# Fitting nanobody side chains to a nonpolar site on a Uma2 family endonuclease

The chemical problem here is how to cover a largely nonpolar surface spread over strands, helices and loops, with a few polar groups mixed in. Burying such a surface generally favors association, but the side chains have to match its shape without stranding polar atoms away from water. The target is a Uma2 family endonuclease from Chloroflexota, possibly just one domain of it, and the binder is a nanobody (VHH).

Target sequence: MSEGLENRERDLEKKRKDYAEGGIPEYWIIDPQEQKITVLKLEGVAYAVHGEFAPGVSASSALLNGFSVDVEAVFAAAKQ

Starting nanobody: QVQLVESGGGLVQPGGSLRLSCAASGITFHPFMEGWYRQAPGKQRELVARSILGVLTNYADSVKGRFTISRDNDKSTVYLQMNSLKPEDTAVYYCNIIYPDASSGRMSESWGQGTQVTVSS

Modelled complex:
Amino acid sequence: MSEGLENRERDLEKKRKDYAEGGIPEYWIIDPQEQKITVLKLEGVAYAVHGEFAPGVSASSALLNGFSVDVEAVFAAAKQ
Amino acid sequence: QVQLVESGGGLVQPGGSLRLSCAASGITFHPFMEGWYRQAPGKQRELVARSILGVLTNYADSVKGRFTISRDNDKSTVYLQMNSLKPEDTAVYYCNIIYPDASSGRMSESWGQGTQVTVSS
């Protein structure tokens, strides 16, 4: 129960570190448990948070100016 | 540097099914968008199916309900399941991805070389 959640959180942090080490310039974390989309932008060797977006707003890309997705639509589609 | 290779095309009878695969290499597979396009002889390339973040899908009206886009991140592969195929689906099918590109620090677009689908009795 709590050990499974801690392992998931550890896996997510490892993936974030791996992507930053790989130089991936933008990374989107879709978290259905928290109903949140986090958009990370690579600044140097580590990610900075571009934004955290909840249902009711659109999540924007840091790299594609003017691009956004409806957060509520993302979570509605992910349930199916 | 990024290579996309389509497979799964071929000759099939009307009403049949095919599953196209698009295997990606040369990147950490983290596409922002993926899609399938097709081009019949003498026509412009048209969008068939697109997925954003692997969850928000959009289909051409002509294929809606018959085709399904999906992806398997562990296999670095995008799929197009094509059911109830019709002669008008005959075309070369191309996969496409838009992805955050570590080498440029920008979003980049890559295309496969295409796979032929022929629907004929």

Numbering is sequential along each chain and follows no antibody scheme. Every structure and every effect on binding below is a computational prediction, not a measurement.

At the start, the binder's CDR1 meets target Y19, Y27, W28, L64 and F67. CDR2 shares target W28 and F67 and extends to I30, V69 and the helical A73 and V74. CDR3 lies along target G23 through E26, plus L63 and L64. Each variant is made from the working design, meaning the best one so far, and compared with it.

## CDR2 at the helix and CDR3 at the loops

Binding-wise, the F32M+L56W variant is predicted to be impaired. In the working design, binder F32 rests against target W28, L64 and F67, while binder L56 covers target V69, A73 and V74. The variant cannot be placed reliably, so its contacts are unknown. Tryptophan may be too bulky for the leucine's spot, but the lost CDR1 ring could also matter.

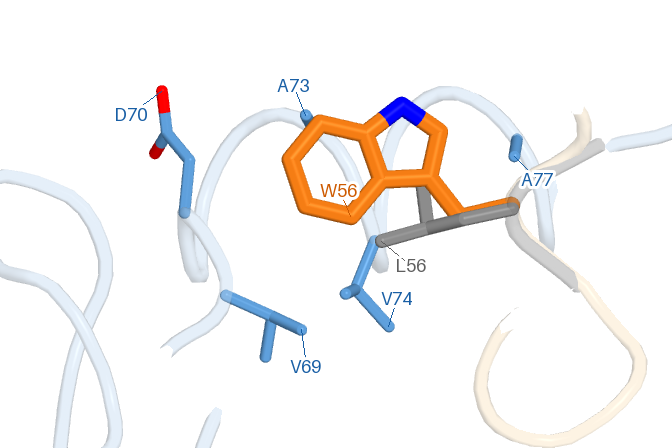
L56W beside target V69, A73, V74 and A77, with the old side chain gray, the new one orange and target residues blue. Dashes in these pictures mark polar contacts in a single prediction; the text follows the consensus of the predictions, so the two can differ.

Our model suggests that L56V hinders recognition of the target. No dependable binding geometry emerges, but this time a single substitution is responsible. Valine is still nonpolar, yet it is shorter and branches nearer the backbone, so it probably cannot span target V69, A73 and V74 as leucine does.

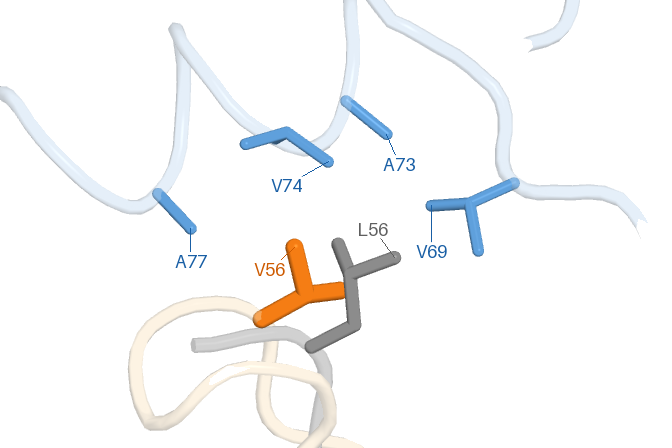
L56V with target V69, A73, V74 and A77.

G105Y: a much worse binder, by prediction. Binder G105, in CDR3, only grazes target P25 and L63, and the tyrosine version has no trustworthy placement. A large ring may not fit here, or the loop may miss the backbone freedom of glycine.

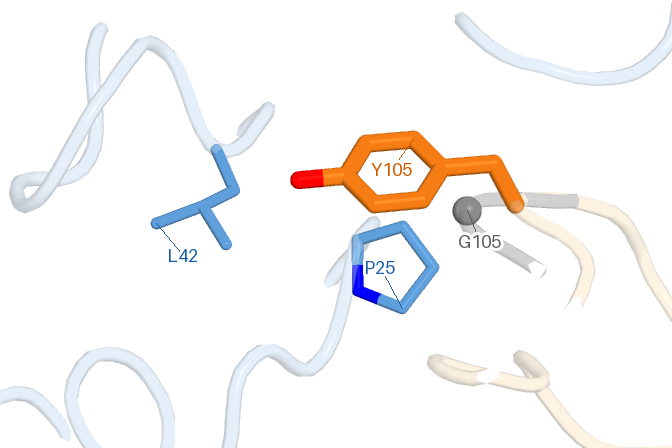
G105Y near target P25 and L42.

It would seem that L56D+M107S leaves predicted affinity far lower. Aspartate puts a charge where binder L56 meets nonpolar side chains, and serine removes most of the reach that binder M107 uses to contact target E26, L63 and L64. Either could be costly, and the modelled complex is too uncertain to say more.

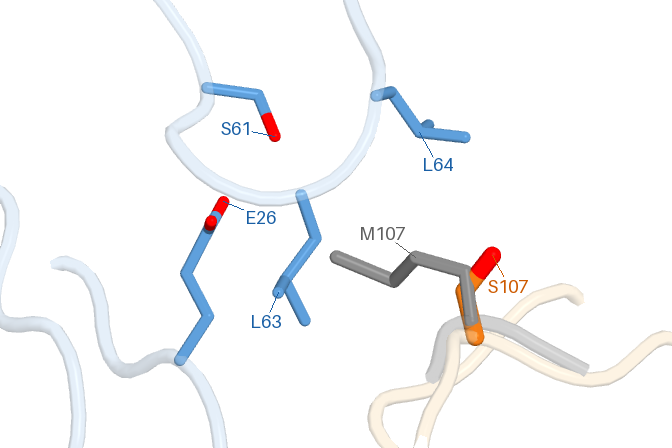
M107S overlaid on the earlier design's pose, with target E26, S61, L63 and L64.

Upon G105V, the complex is expected to form less readily. The light contact of binder G105 with target P25 and L63 gives way to an uncertain arrangement. Valine is much smaller than tyrosine, so ring bulk cannot be the whole story at this position, and its branching may constrain the loop. The starting sequence remains the working design.

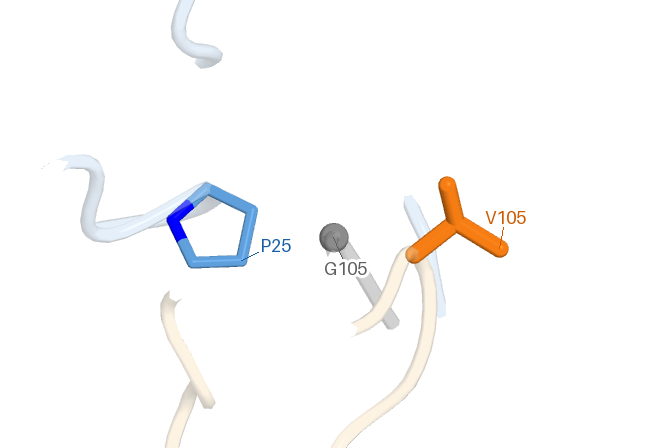
G105V next to target P25.

Should L53I+G105R be made, recognition of the target is predicted to improve. In CDR2, I53 keeps the leucine's contacts with target W28 and I30 and adds V74, which binder V55 now also meets. In CDR3, R105 reaches the target strand residue L42. Arginine's long, flexible chain may find a surface that tyrosine and valine cannot use, although this pair does not separate the contributions. Both substitutions enter the working design.

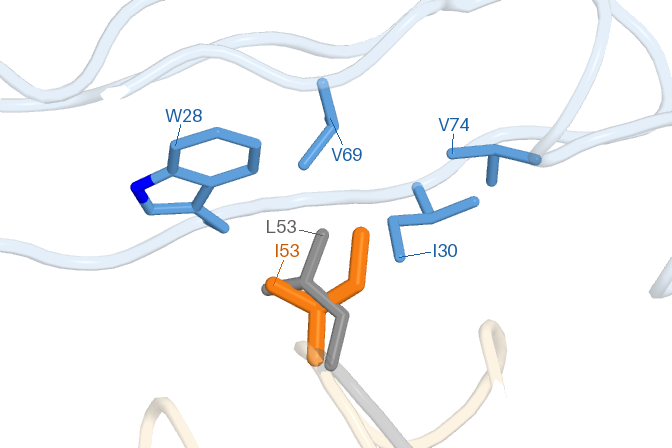
L53I among target W28, I30, V69 and V74.

Binding-wise, the L56P+P100V variant is severely impaired in the model, and no reliable complex is obtained. Proline at binder position 56 restricts the backbone and gives up leucine's reach toward the target helix. Meanwhile, valine removes a ring that lies against target I24 and P25 and may hold CDR3 in shape. Either loop could be disturbed.

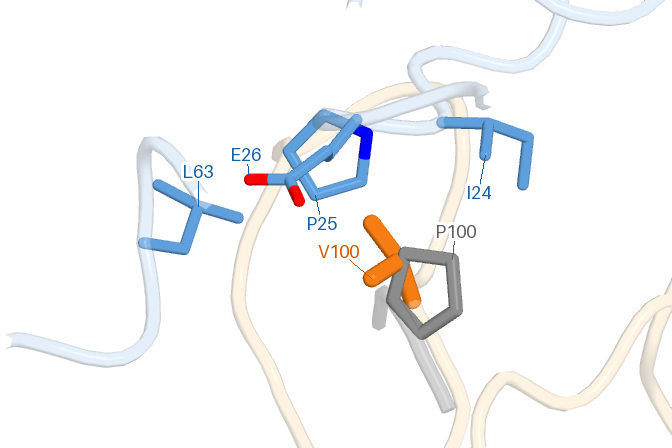
P100V superimposed on the earlier design's pose, with target I24, P25, E26 and L63.

## The rim of the site, from target Y19 to A78

Our model suggests that H30D+V55Y enhances recognition of the target. Binder H30 contacts target Y19 and Y27. Its replacement, D30, lets go of Y27 but stays against Y19, hydrogen bonds to it, and forms a salt bridge with target K15.

In CDR2, binder V55 touches target V74, A77 and A78, whereas Y55 trades A77 for I30 and so spans helix and strand. Polar pairing and broader ring coverage are both plausible sources of the gain, and both substitutions are carried forward.

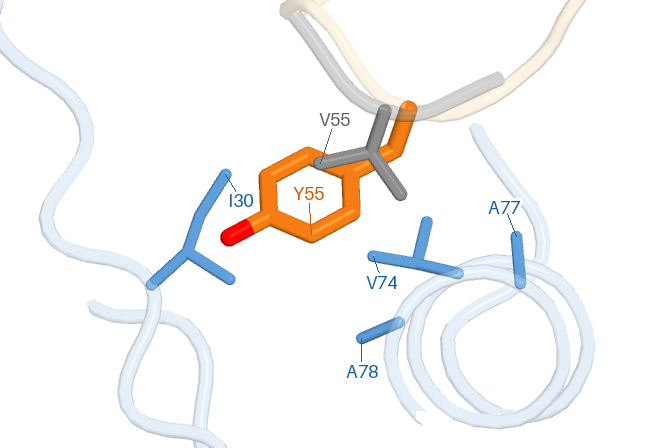
V55Y with target I30, V74, A77 and A78.

P100M+M107T: a worse binder, as computed. Binder position 100 shifts from target I24 and P25 to P25 and E26. The shorter T107 retains target L64 but loses E26 and L63. Thinner coverage of these target loops may explain the decline, with neither substitution singled out.

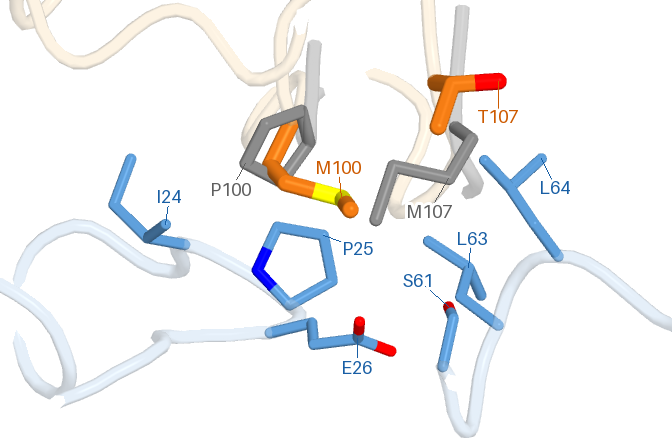
P100M+M107T with target I24, P25, E26, L63 and L64.

It would seem that L56V, made in the current working design, again leaves modelled affinity lower. This time the contacts can be read: binder V56 retains target V74 but loses V69 and A73. That supports the inference that this position needs leucine's reach as well as its nonpolar character.

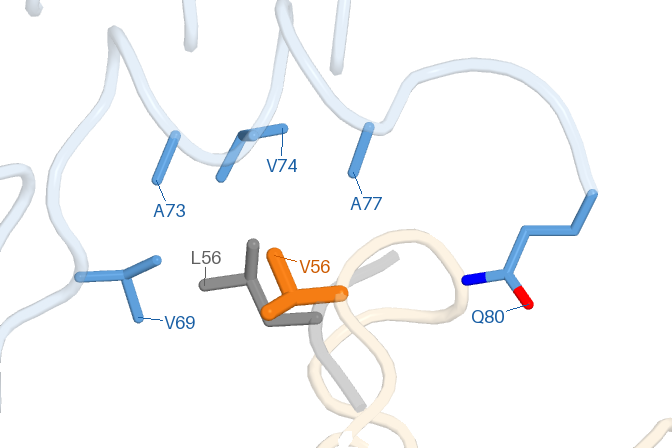
L56V alongside target V69, A73, V74, A77 and Q80.

## Around target W28 and F67

Upon I52H+A102Y, the complex is predicted to form far less readily. Binder I52 normally leans on target F67, and binder A102 sits against target G23. Histidine brings polarity to a hydrophobic contact, while tyrosine may crowd a close approach to the target backbone. Both ideas are tentative because the variant has no well-defined placement.

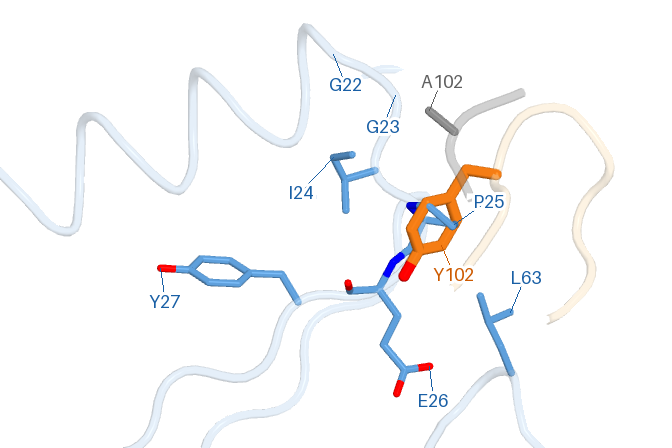
A102Y laid over the earlier design's pose, with target G22 through Y27 and L63.

Should F32I+R105N be made, recognition is expected to improve. Binder I32 keeps target F67 but gives up the phenylalanine's contacts with W28 and L64. Binder R105 only skims the target around L42 and the nearby loops in the working design, and N105 likewise just brushes target P25 and L63.

Elsewhere, binder T28 gains target I24 and binder P100 gains target E26, while binder D30 loses its salt bridge and binder M107 loses target L63. These mixed changes do not readily explain the result. The pair becomes part of the working design.

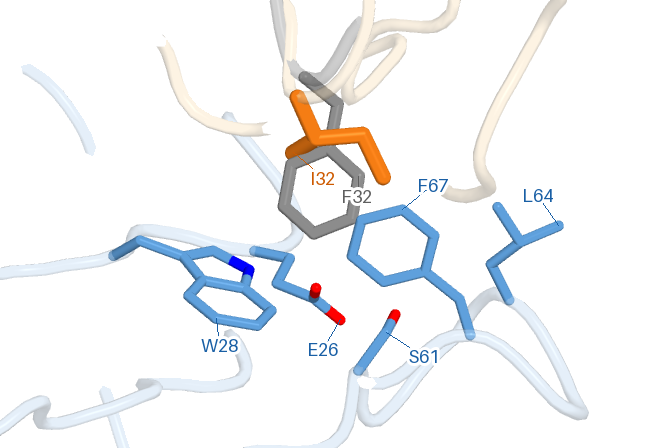
F32I with target E26, W28, S61, L64 and F67.

Binding-wise, the I53F variant is computed to be greatly impaired. Binder I53 nestles among target W28, F67 and V74, where strand, loop and helix meet, and the phenylalanine version cannot be positioned with confidence. Since both leucine and isoleucine are accommodated, the likely difficulty is the size and flat shape of the ring.

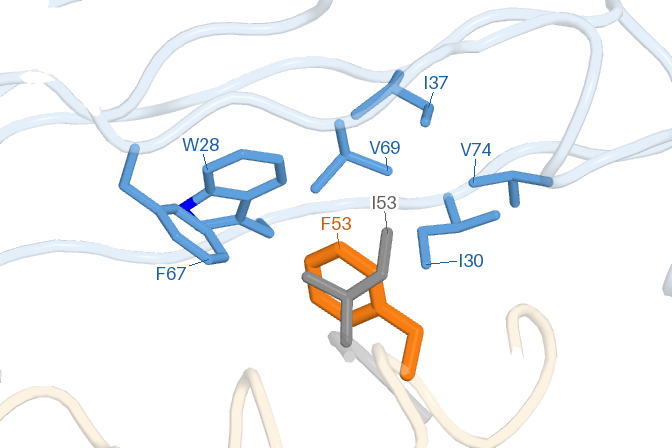
I53F among target W28, I30, I37, F67, V69 and V74.

## The target's P25 loop and neighboring strands

Our model suggests that Y55W+P100S hinders recognition of the target. Binder W55 keeps target I30, V74 and A78 and adds P32. Binder S100 loses target I24 but keeps P25 and E26, hydrogen bonding to the E26 backbone. The salt bridge from binder D30 returns, and binder A102 and M107 pick up target I24 and L63, respectively.

However, binder L56 loses target V69. That loss, or a looser CDR3 without proline, may outweigh the additions, so extra contacts alone are a poor guide.

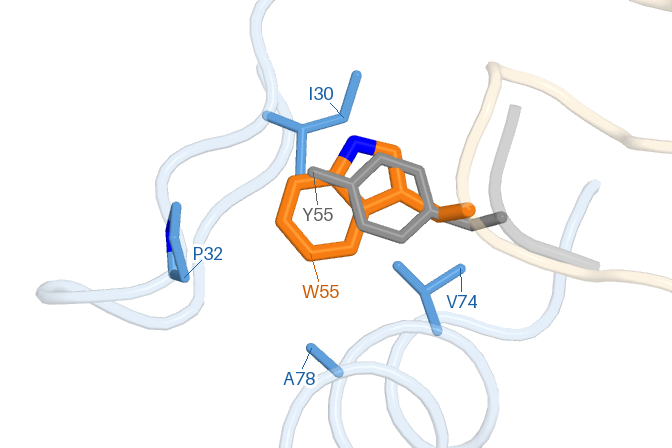
Y55W with target I30, P32, V74 and A78.

N105R: a better binder, according to the prediction. Where binder N105 only brushes target P25 and L63, arginine settles against target L42, although binder M107 loses target L64. No salt bridge appears for R105, so the benefit may come from its long aliphatic stem.

Arginine is kept. The working design now differs from the one preceding F32I+R105N only by F32I, which indicates that the isoleucine is favorable in its own right.

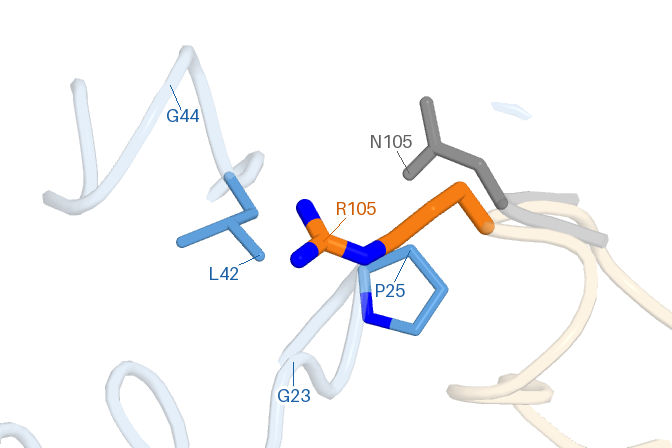
N105R near target G23, P25, L42 and G44.

It would seem that R105V leaves computed affinity lower. Binder V105 loses target L42 and makes only glancing contact with P25, and binder M107 regaining target L64 does not compensate. Valine now trails both glycine and arginine here, perhaps because it restricts the loop without offering any reach.

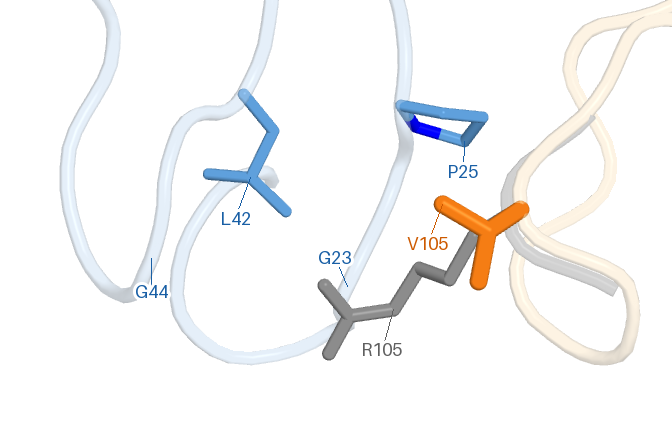
R105V near target G23, P25, L42 and G44.

Upon P100I+D101N, the modelled complex forms far less readily. Binder I100 keeps target P25 and E26 and exchanges I24 for L63 and L64. Binder position 101 scarcely meets target P25 before or after.

The effects spread across the interface. Binder D30 loses its hydrogen bond to target Y19, binder I53 loses target V74, and binder A102 loses target G23. Binder I32 gains target L64, and binder R105 hydrogen bonds to the backbone of target L42 but comes near the like-charged target K41. This suggests an unfavorable shift in how the nanobody sits, which either substitution could cause.

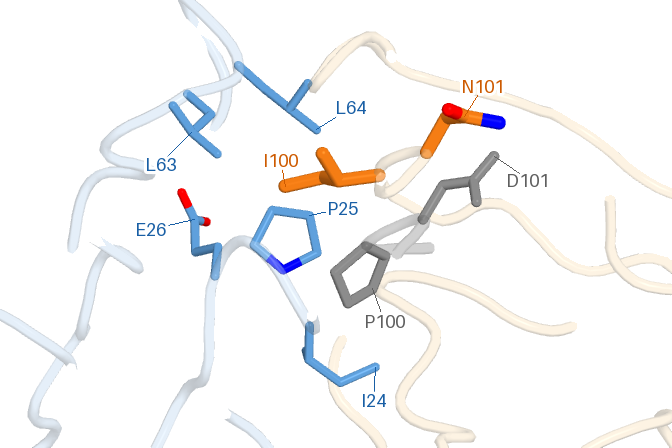
P100I+D101N with target I24, P25, E26, L63 and L64.

Should Y55R+P100I be made, recognition is predicted to deteriorate sharply. Arginine brings a charge to where binder Y55 covers the nonpolar target I30, V74 and A78, and CDR3 again loses its proline against target I24, P25 and E26. With no credible bound arrangement and neither substitution tested alone, the blame cannot be divided.

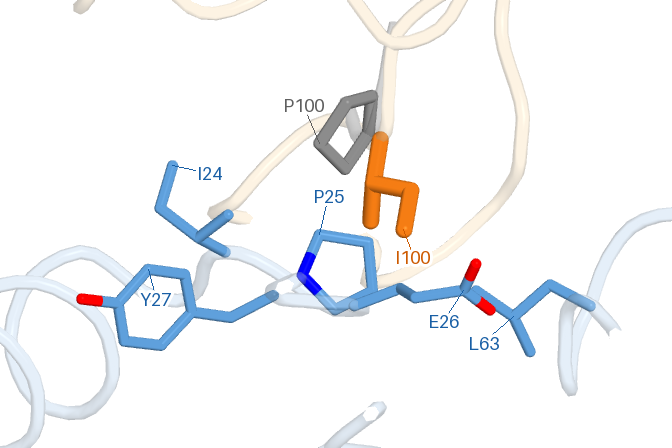
P100I mapped onto the earlier design's pose, with target I24, P25, E26, Y27 and L63.

Binding-wise, the I32K+I53K variant is expected to be heavily impaired. Binder I32 contacts target F67, and binder I53 fits among target W28, I30, F67 and V74. Where the lysines end up is unresolved, but occupying those spots would probably mean stripping water from charged groups against a hydrophobic surface.

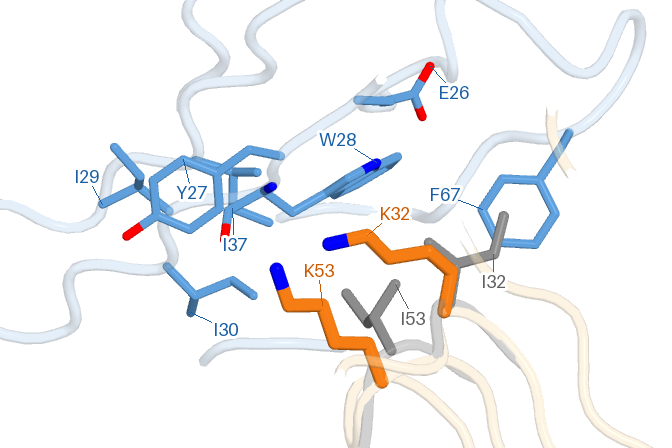
I32K+I53K placed on the earlier design's pose, with target E26, W28, I30, I37 and F67.

## What this target wants from a binder

The best design carries H30D+F32I+L53I+V55Y+G105R. It is predicted to bind far better than the starting nanobody, and its interface is modelled with confidence.

Final sequence: QVQLVESGGGLVQPGGSLRLSCAASGITFDPIMEGWYRQAPGKQRELVARSIIGYLTNYADSVKGRFTISRDNDKSTVYLQMNSLKPEDTAVYYCNIIYPDASSRRMSESWGQGTQVTVSS

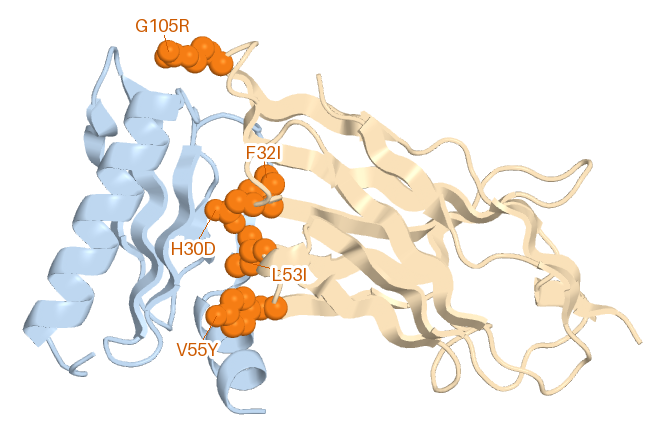
The whole final complex, with the target pale blue, the binder pale orange and side chains that differ from the start as orange spheres.

The predictions favor an aliphatic center. Binder I32, M33 and I52 gather around target F67, and binder I53 fits between that residue and target W28, I30 and V74. Binder L56 spans target V69, A73 and V74, and shortening it to valine is unfavorable in both backgrounds tested.

Around that center, they favor a long arginine at binder position 105, reaching target L42. They also favor binder Y55, bridging target I30 and the helix, together with binder D30, hydrogen bonding to target Y19. Those two are supported only as a pair, and the salt bridge to target K15 is absent from the final model.

The predictions argue against phenylalanine at binder position 53, tyrosine or valine at 105, and lysines at 32 and 53 together. More tentatively, since the evidence comes from paired substitutions, they favor keeping charge away from binder positions 55 and 56 and retaining A102 and M107. The same caution applies to binder P100, although every variant that replaces this proline is predicted to bind worse.